Mutating a minibinder against a plant Nudix hydrolase domain

The target is a Nudix hydrolase domain-containing protein from Streptophyta, or possibly one domain of it.

Target sequence: METGEKATPKVAVVVFVIKGKSVLLGKRRSSIGHSTFALPGGHLEFGESFEECAAREVMEETGLEIEKTTLLTVTNNVFNEAPKPSHYVTVFMRATLVDSSQEPRNMEPEKCEGWDWFDWLNLPTPLFWPLEKMAKSGFSPFEE

Starting minibinder, 86 residues: RRRLTAADRAQMKAQVDAFRRLVAEIEQAKDPLSSVEFPYLILDSDGRVRPRTLRSSGGARSPKLQRYLRLQLDRMEENLRRALAQ

The predicted pose of the binder on its target:
Amino acid sequence: METGEKATPKVAVVVFVIKGKSVLLGKRRSSIGHSTFALPGGHLEFGESFEECAAREVMEETGLEIEKTTLLTVTNNVFNEAPKPSHYVTVFMRATLVDSSQEPRNMEPEKCEGWDWFDWLNLPTPLFWPLEKMAKSGFSPFEE
Amino acid sequence: RRRLTAADRAQMKAQVDAFRRLVAEIEQAKDPLSSVEFPYLILDSDGRVRPRTLRSSGGARSPKLQRYLRLQLDRMEENLRRALAQ
Repeated sequence: METGEKATPKVAVVVFVIKGKSVLLGKRRSSIGHSTFALPGGHLEFGESFEECAAREVMEETGLEIEKTTLLTVTNNVFNEAPKPSHYVTVFMRATLVDSSQEPRNMEPEKCEGWDWFDWLNLPTPLFWPLEKMAKSGFSPFEE
Repeated sequence: RRRLTAADRAQMKAQVDAFRRLVAEIEQAKDPLSSVEFPYLILDSDGRVRPRTLRSSGGARSPKLQRYLRLQLDRMEENLRRALAQ
């Protein structure tokens, strides 16, 4: 009998935290996407709206307060690569800072190397591939 | 947005005290899921005051929600300390 966890789809919420023409990115320490730049975010918990999950994950990871959270798009991503397959329905939200002078803090250093602002037209490399795919497709978090 | 007044400082203190009690009650509750709707004042970095409302649904029993509310309380306490220092 298999003793490991069954692979099931999971829901993640990630947030384009916008400041001017820039977005907030951090370099991952997690096994999936290790050393790639990604948006703040995490798993949707039972009972949360997308907006609530966005606010919670951003606060937990960066200490930032966000507002005007809106849904941008949803993607369905299957990662069949090692170390094990995973499946994420990823909800992409956009939000702005409650106070534009707030600066991110690295609240979970075991998961992230730190947070910085990057101009959307001059993104760092490498990007976590779901974000890279979106950026290369002509997607913009600034469009309505 | 308007400039910070003594009345605002008093209101901010009362709001922080009330929110601290609410968070403690939620952390100790055995009740099913509840919602939070909490109006409060914030002081921005240029010294101006505006109202805000914290909203959360998803249950007092979720450890992640309780951690989030605690972090929000820390932010509100920091905001109050800044207001009292002016």

The site is largely acidic. A target helix presents Glu52, Arg56, Met59 and Glu60, while loops supply Glu45, Phe46, Glu65, Glu67, Val98 and Asp99. The binder meets this surface mainly with two strands and its second helix. Every structure and effect described here is computed, and none is measured. Each variant is compared with the parent sequence, meaning the best design up to that point.

1. Predicted binding with Q28R + I42M + G59R improves. On the binder's first strand, Ile42 only grazes target Val98, whereas the longer methionine packs against it. On the second strand, Arg59 reaches target Phe46, where glycine offers no side chain. Position 28 stays off the interface. Binder Lys64 trades a salt bridge to target Glu45 for one to Glu57, and binder Arg52 loses a hydrogen bond to the target backbone. The added packing probably helps, though no mutation is isolated. All three are carried forward.

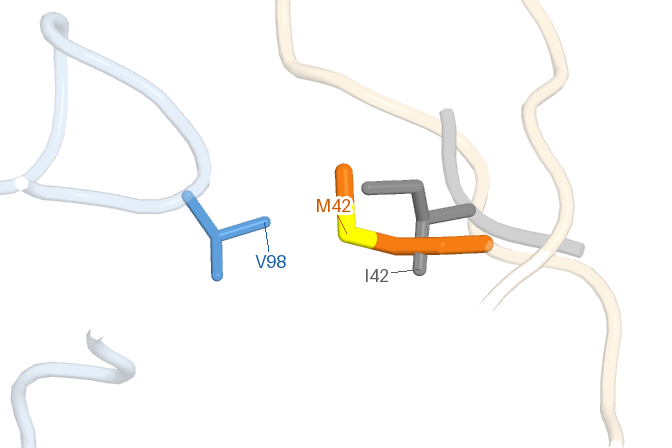
I42M beside target Val98, with the old side chain gray, the new one orange and the target residue blue. The close-ups each come from a single predicted structure, whose polar contacts are dashed; the discussion ignores those that don't recur across predictions.

2. With S56R + R59M + K64E, predicted affinity decreases sharply. In the parent sequence, Arg59 lies against target Phe46, and Lys64 pairs with target Glu57 and Glu60. The variant cannot be placed reliably. A carboxylate at position 64 would plausibly repel those glutamates, but the other mutations may contribute.

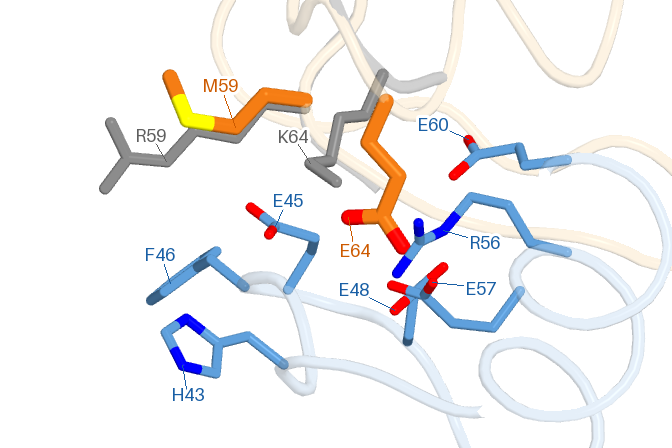
K64E and R59M laid onto the parent's pose, near target Glu45, Phe46, Glu57 and Glu60.

3. Q72M moves predicted binding in neither direction. Gln72, on the second helix, skims target Met59 and Glu65. Methionine settles against Met59, and binder Arg52 regains its hydrogen bond to the backbone of target Ile66. These contacts bring no clear benefit, and the parent sequence stands.

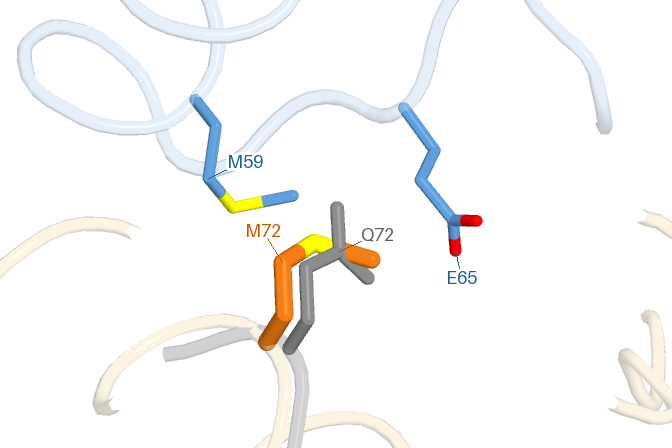
Q72M with target Met59 and Glu65.

4. Modelled binding with D44M improves. Asp44, on the first strand, brushes target Asp99, while methionine packs against both Val98 and Asp99. Removing a negative charge beside another and covering a nonpolar side chain probably outweigh the hydrogen bond that binder Ser45 loses to target Ser101. The mutation is kept.

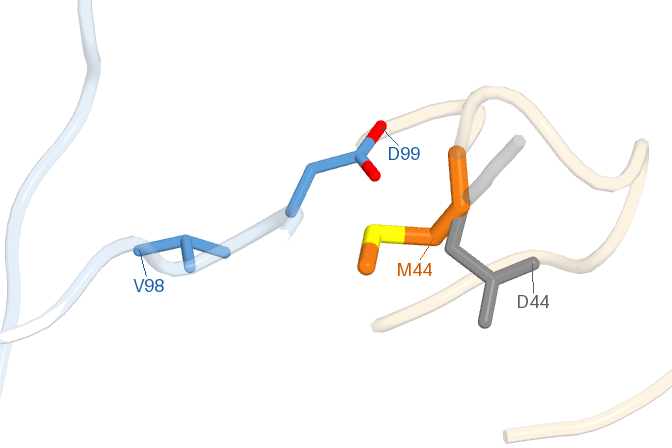
D44M with target Val98 and Asp99.

5. As a result of S34V + P51E + Q72M, predicted affinity increases. Binder positions 34 and 51 make no lasting target contact before or after, and Met72 again closes onto target Met59. Binder Met42 and Arg55 gain packing against target Glu65 and Glu52 respectively, while binder Arg75 loses its salt bridge to Glu65. Since Q72M alone is neutral in an earlier background, the contacts leave the source of the gain unclear. All three join the parent sequence.

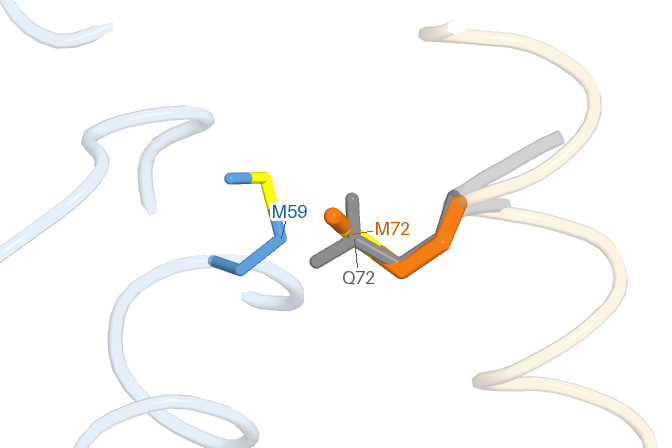
Q72M with target Met59.

6. S45H + K64Y + L71W sends predicted binding steeply downward. In the parent sequence, Ser45 hydrogen-bonds to target Asp99, Lys64 lies against target Glu45, and Leu71 covers target Met59 and Glu60. The variant has no dependable modelled position. Three bulky rings may crowd the interface, but their effects cannot be separated.

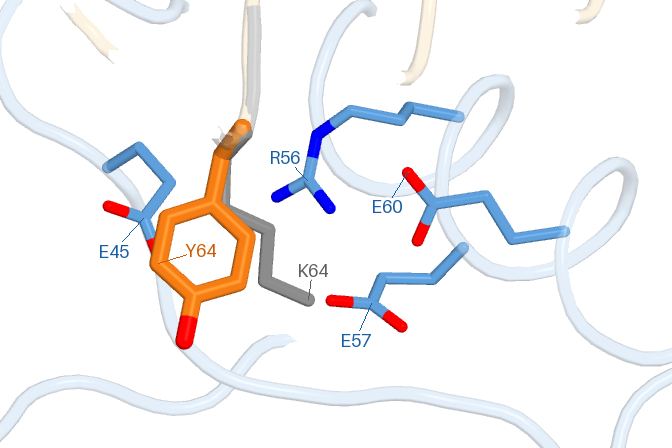
K64Y laid onto the parent's pose, near target Glu45, Arg56, Glu57 and Glu60.

7. Predicted binding with M42Y + M44N + R52F worsens. Binder Tyr42 gains hydrogen bonds to target Glu65 and Gln102, but both it and Asn44 give up the methionines' packing against target Val98. Binder Phe52 still meets Val98 but lacks arginine's salt bridges to target Glu65 and Glu67 and its bond to the Ile66 backbone. Binder Ser45 and Arg75 recover their earlier polar contacts. The polar gains apparently do not repay the combined losses, and the variant is dropped.

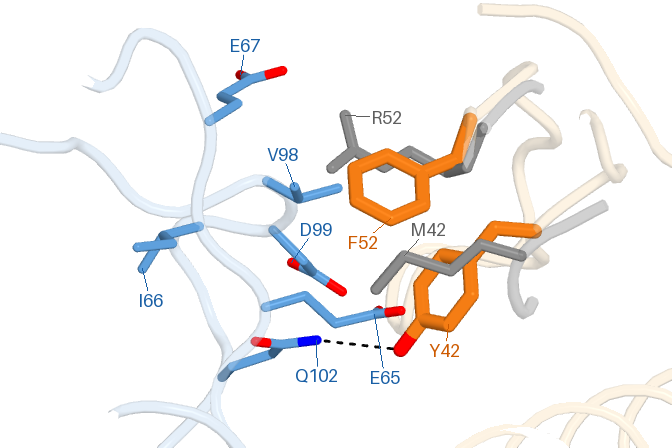
R52F and M42Y with target Glu65, Glu67, Val98 and Gln102.

8. With Y40E + Y68K + L71M, computed affinity decreases greatly. The parent's Tyr40 hydrogen-bonds to target Glu65, while its Tyr68 and Leu71 together cover target Arg56, Met59 and Glu60. No trustworthy pose emerges for the variant. Likely liabilities are a glutamate facing Glu65, a lysine near Arg56 and the loss of a ring over Met59.

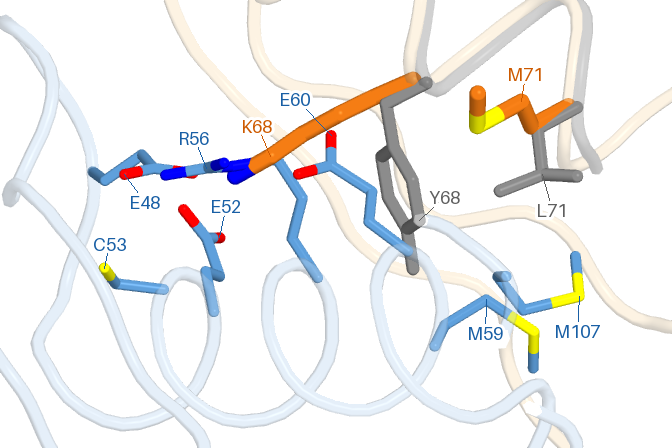
Y68K and L71M laid onto the parent's pose, near target Arg56, Met59 and Glu60.

9. L71I leaves predicted binding level. Isoleucine covers target Met59 and Glu60 as leucine does, consistent with their similar size and hydrophobicity. Salt bridges appear from binder Arg67 to target Glu60 and Glu108, and from binder Arg75 to target Glu65, without evident benefit. Leucine stays.

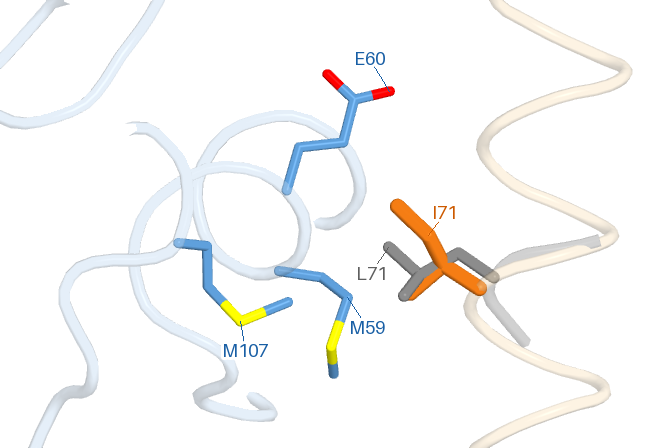
L71I with target Met59, Glu60 and Met107.

10. Predicted binding with Y40R holds. On the first strand, tyrosine's hydrogen bond to target Glu65 becomes a salt bridge. Binder Ser45 and Arg67 gain polar contacts, while binder Arg55 leaves target Glu52. The exchange appears even, and tyrosine is retained.

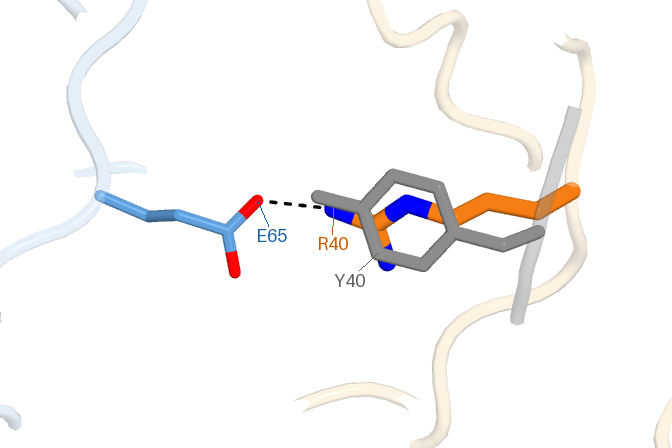
Y40R with target Glu65.

11. As a result of M42Y + R50V + Y68Q, expected affinity falls a long way. The parent's Met42 and Arg50 both rest on target Val98, with Arg50 also bridging to target Glu67, and its Tyr68 lies across target Arg56 and Met59. The variant's placement is too uncertain to assign contacts. Disturbing both patches at once may be more than the interface tolerates.

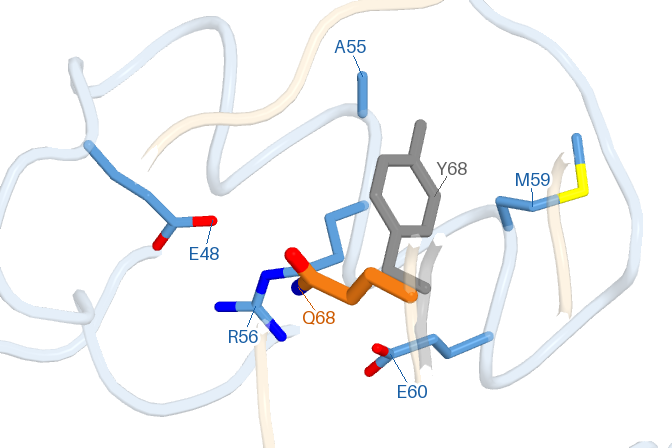
Y68Q laid onto the parent's pose, near target Ala55, Arg56 and Met59.

12. S56F gives predicted binding no clear push either way. Serine and phenylalanine alike only graze target Glu52, so the ring seems to find little to cover from this second-strand position. Binder Ser45 regains target Ser101 as binder Arg55 loses Glu52. The mutation is not kept.

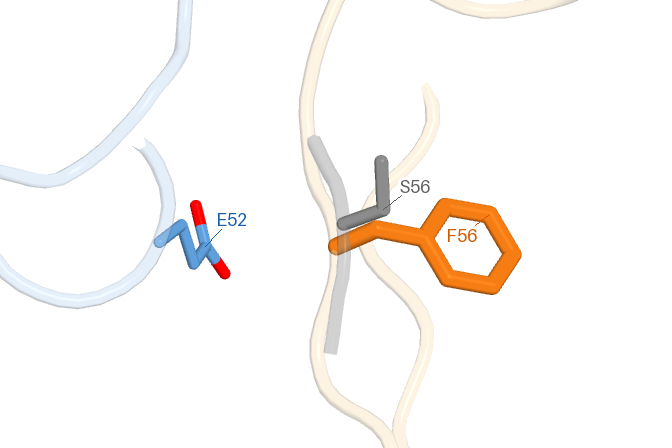
S56F with target Glu52.

13. Modelled binding with R1E + M42F + R52L holds. Binder position 1 makes no lasting contact either way, and Phe42 preserves methionine's packing against target Glu65 and Val98. Binder Leu52 keeps the Val98 contact but loses arginine's salt bridges and hydrogen bond. Those polar contacts may be dispensable while Val98 remains covered. The parent sequence is unchanged.

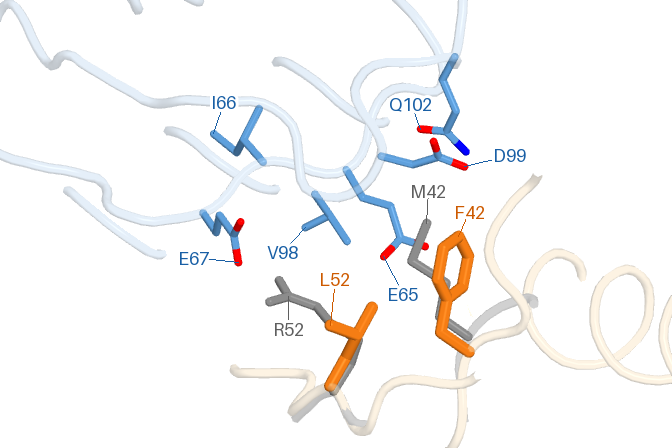
M42F and R52L with target Glu65, Ile66, Glu67 and Val98.

14. With R50I, predicted affinity holds. The shorter, uncharged side chain loses the salt bridge to target Glu67 and scarcely reaches Val98, and binder Met42 slips off target Glu65. Arg50 seems to contribute little by itself, though it remains in the parent sequence.

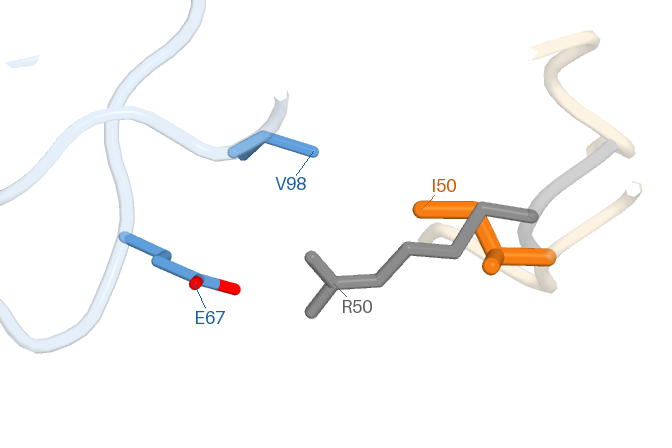
R50I with target Glu67 and Val98.

15. L33E leaves computed binding about where it is. Leu33, on the first strand, rests against target Phe46, which glutamate only brushes. This contact appears minor, perhaps because binder Arg59 also covers the ring. Leucine stays.

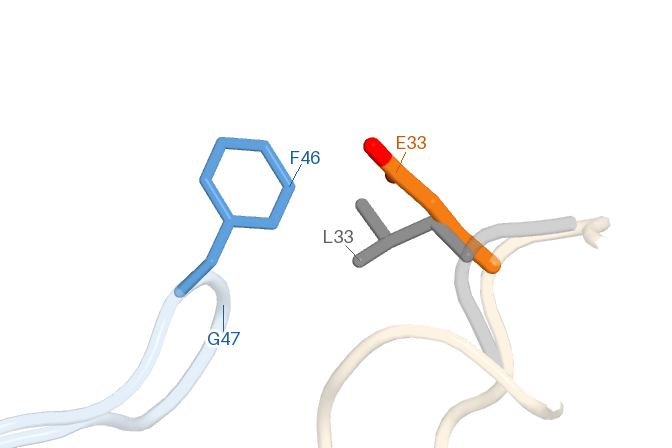
L33E with target Phe46 and Gly47.

16. Predicted binding with R52H holds. Arginine's packing, salt bridges and hydrogen bond give way to glancing contacts with target Ile66, Glu67 and Val98. Binder Arg75 picks up target Glu65, which may compensate. Position 52 seems less important than its contacts suggest, but the mutation is not carried forward.

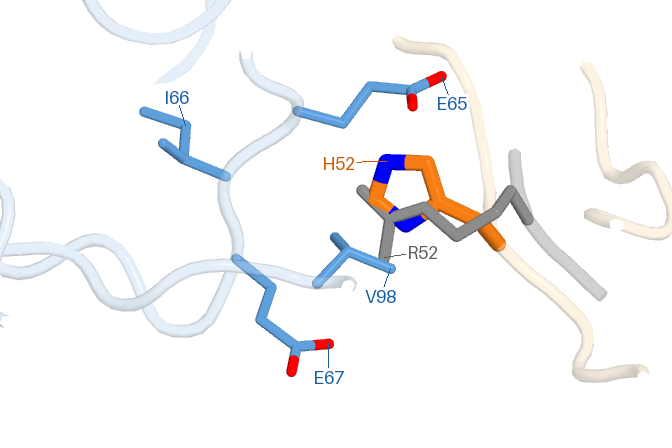
R52H with target Glu65, Ile66, Glu67 and Val98.

17. With Y40F, expected affinity holds. Removing the hydroxyl ends the hydrogen bond to target Glu65, leaving the ring without a steady partner. Binder Met42 and Arg52 shed some contacts, while binder Ser45 regains target Ser101 and binder Lys64 lies against target Arg56, close to target Lys111. The hydrogen bond looks dispensable, and the parent sequence stands.

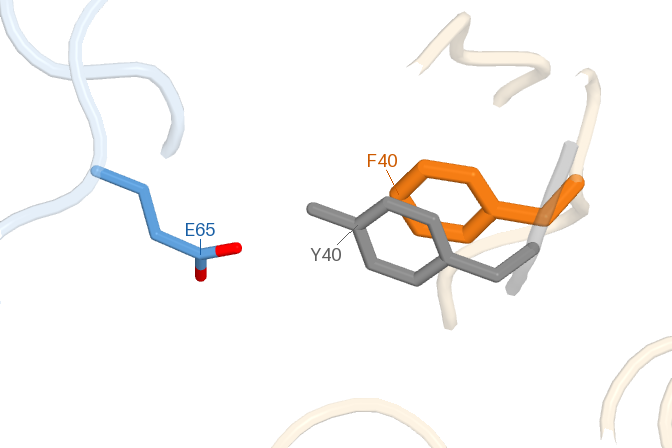
Y40F with target Glu65.

The best design is variant 5, carrying Q28R + S34V + I42M + D44M + P51E + G59R + Q72M. It is predicted to bind far better than the start, and its interface is modelled with confidence.

Final sequence: RRRLTAADRAQMKAQVDAFRRLVAEIERAKDPLVSVEFPYLMLMSDGRVRERTLRSSGRARSPKLQRYLRLMLDRMEENLRRALAQ

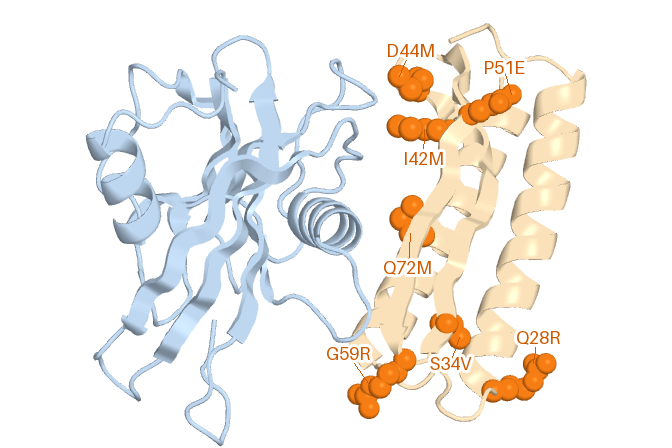
The final complex, with the target pale blue, the binder pale orange and side chains that differ from the start as orange spheres.

The predictions favor covering the nonpolar patches within this acidic site. Around target Val98, they favor hydrophobic side chains at binder positions 42 and 44: methionine at both, with phenylalanine apparently tolerated at 42. Replacing Asp44 is the only gain traced to one mutation. Target Met59 is covered by binder Tyr68, Met72, Arg75 and either leucine or isoleucine at 71, and target Phe46 by binder Arg59 and Leu33.

They also favor keeping the binder's positive Lys64 and aromatic Tyr68. Every large loss replaces one of them, although always alongside other mutations. Binder positions 33, 40, 50, 52 and 56 accept the single substitutions tried, and extra salt bridges bring no dependable predicted gain. What the predictions argue against is placing carboxylates beside the target's own, uncovering target Val98 or Met59, and disturbing several contact patches at once.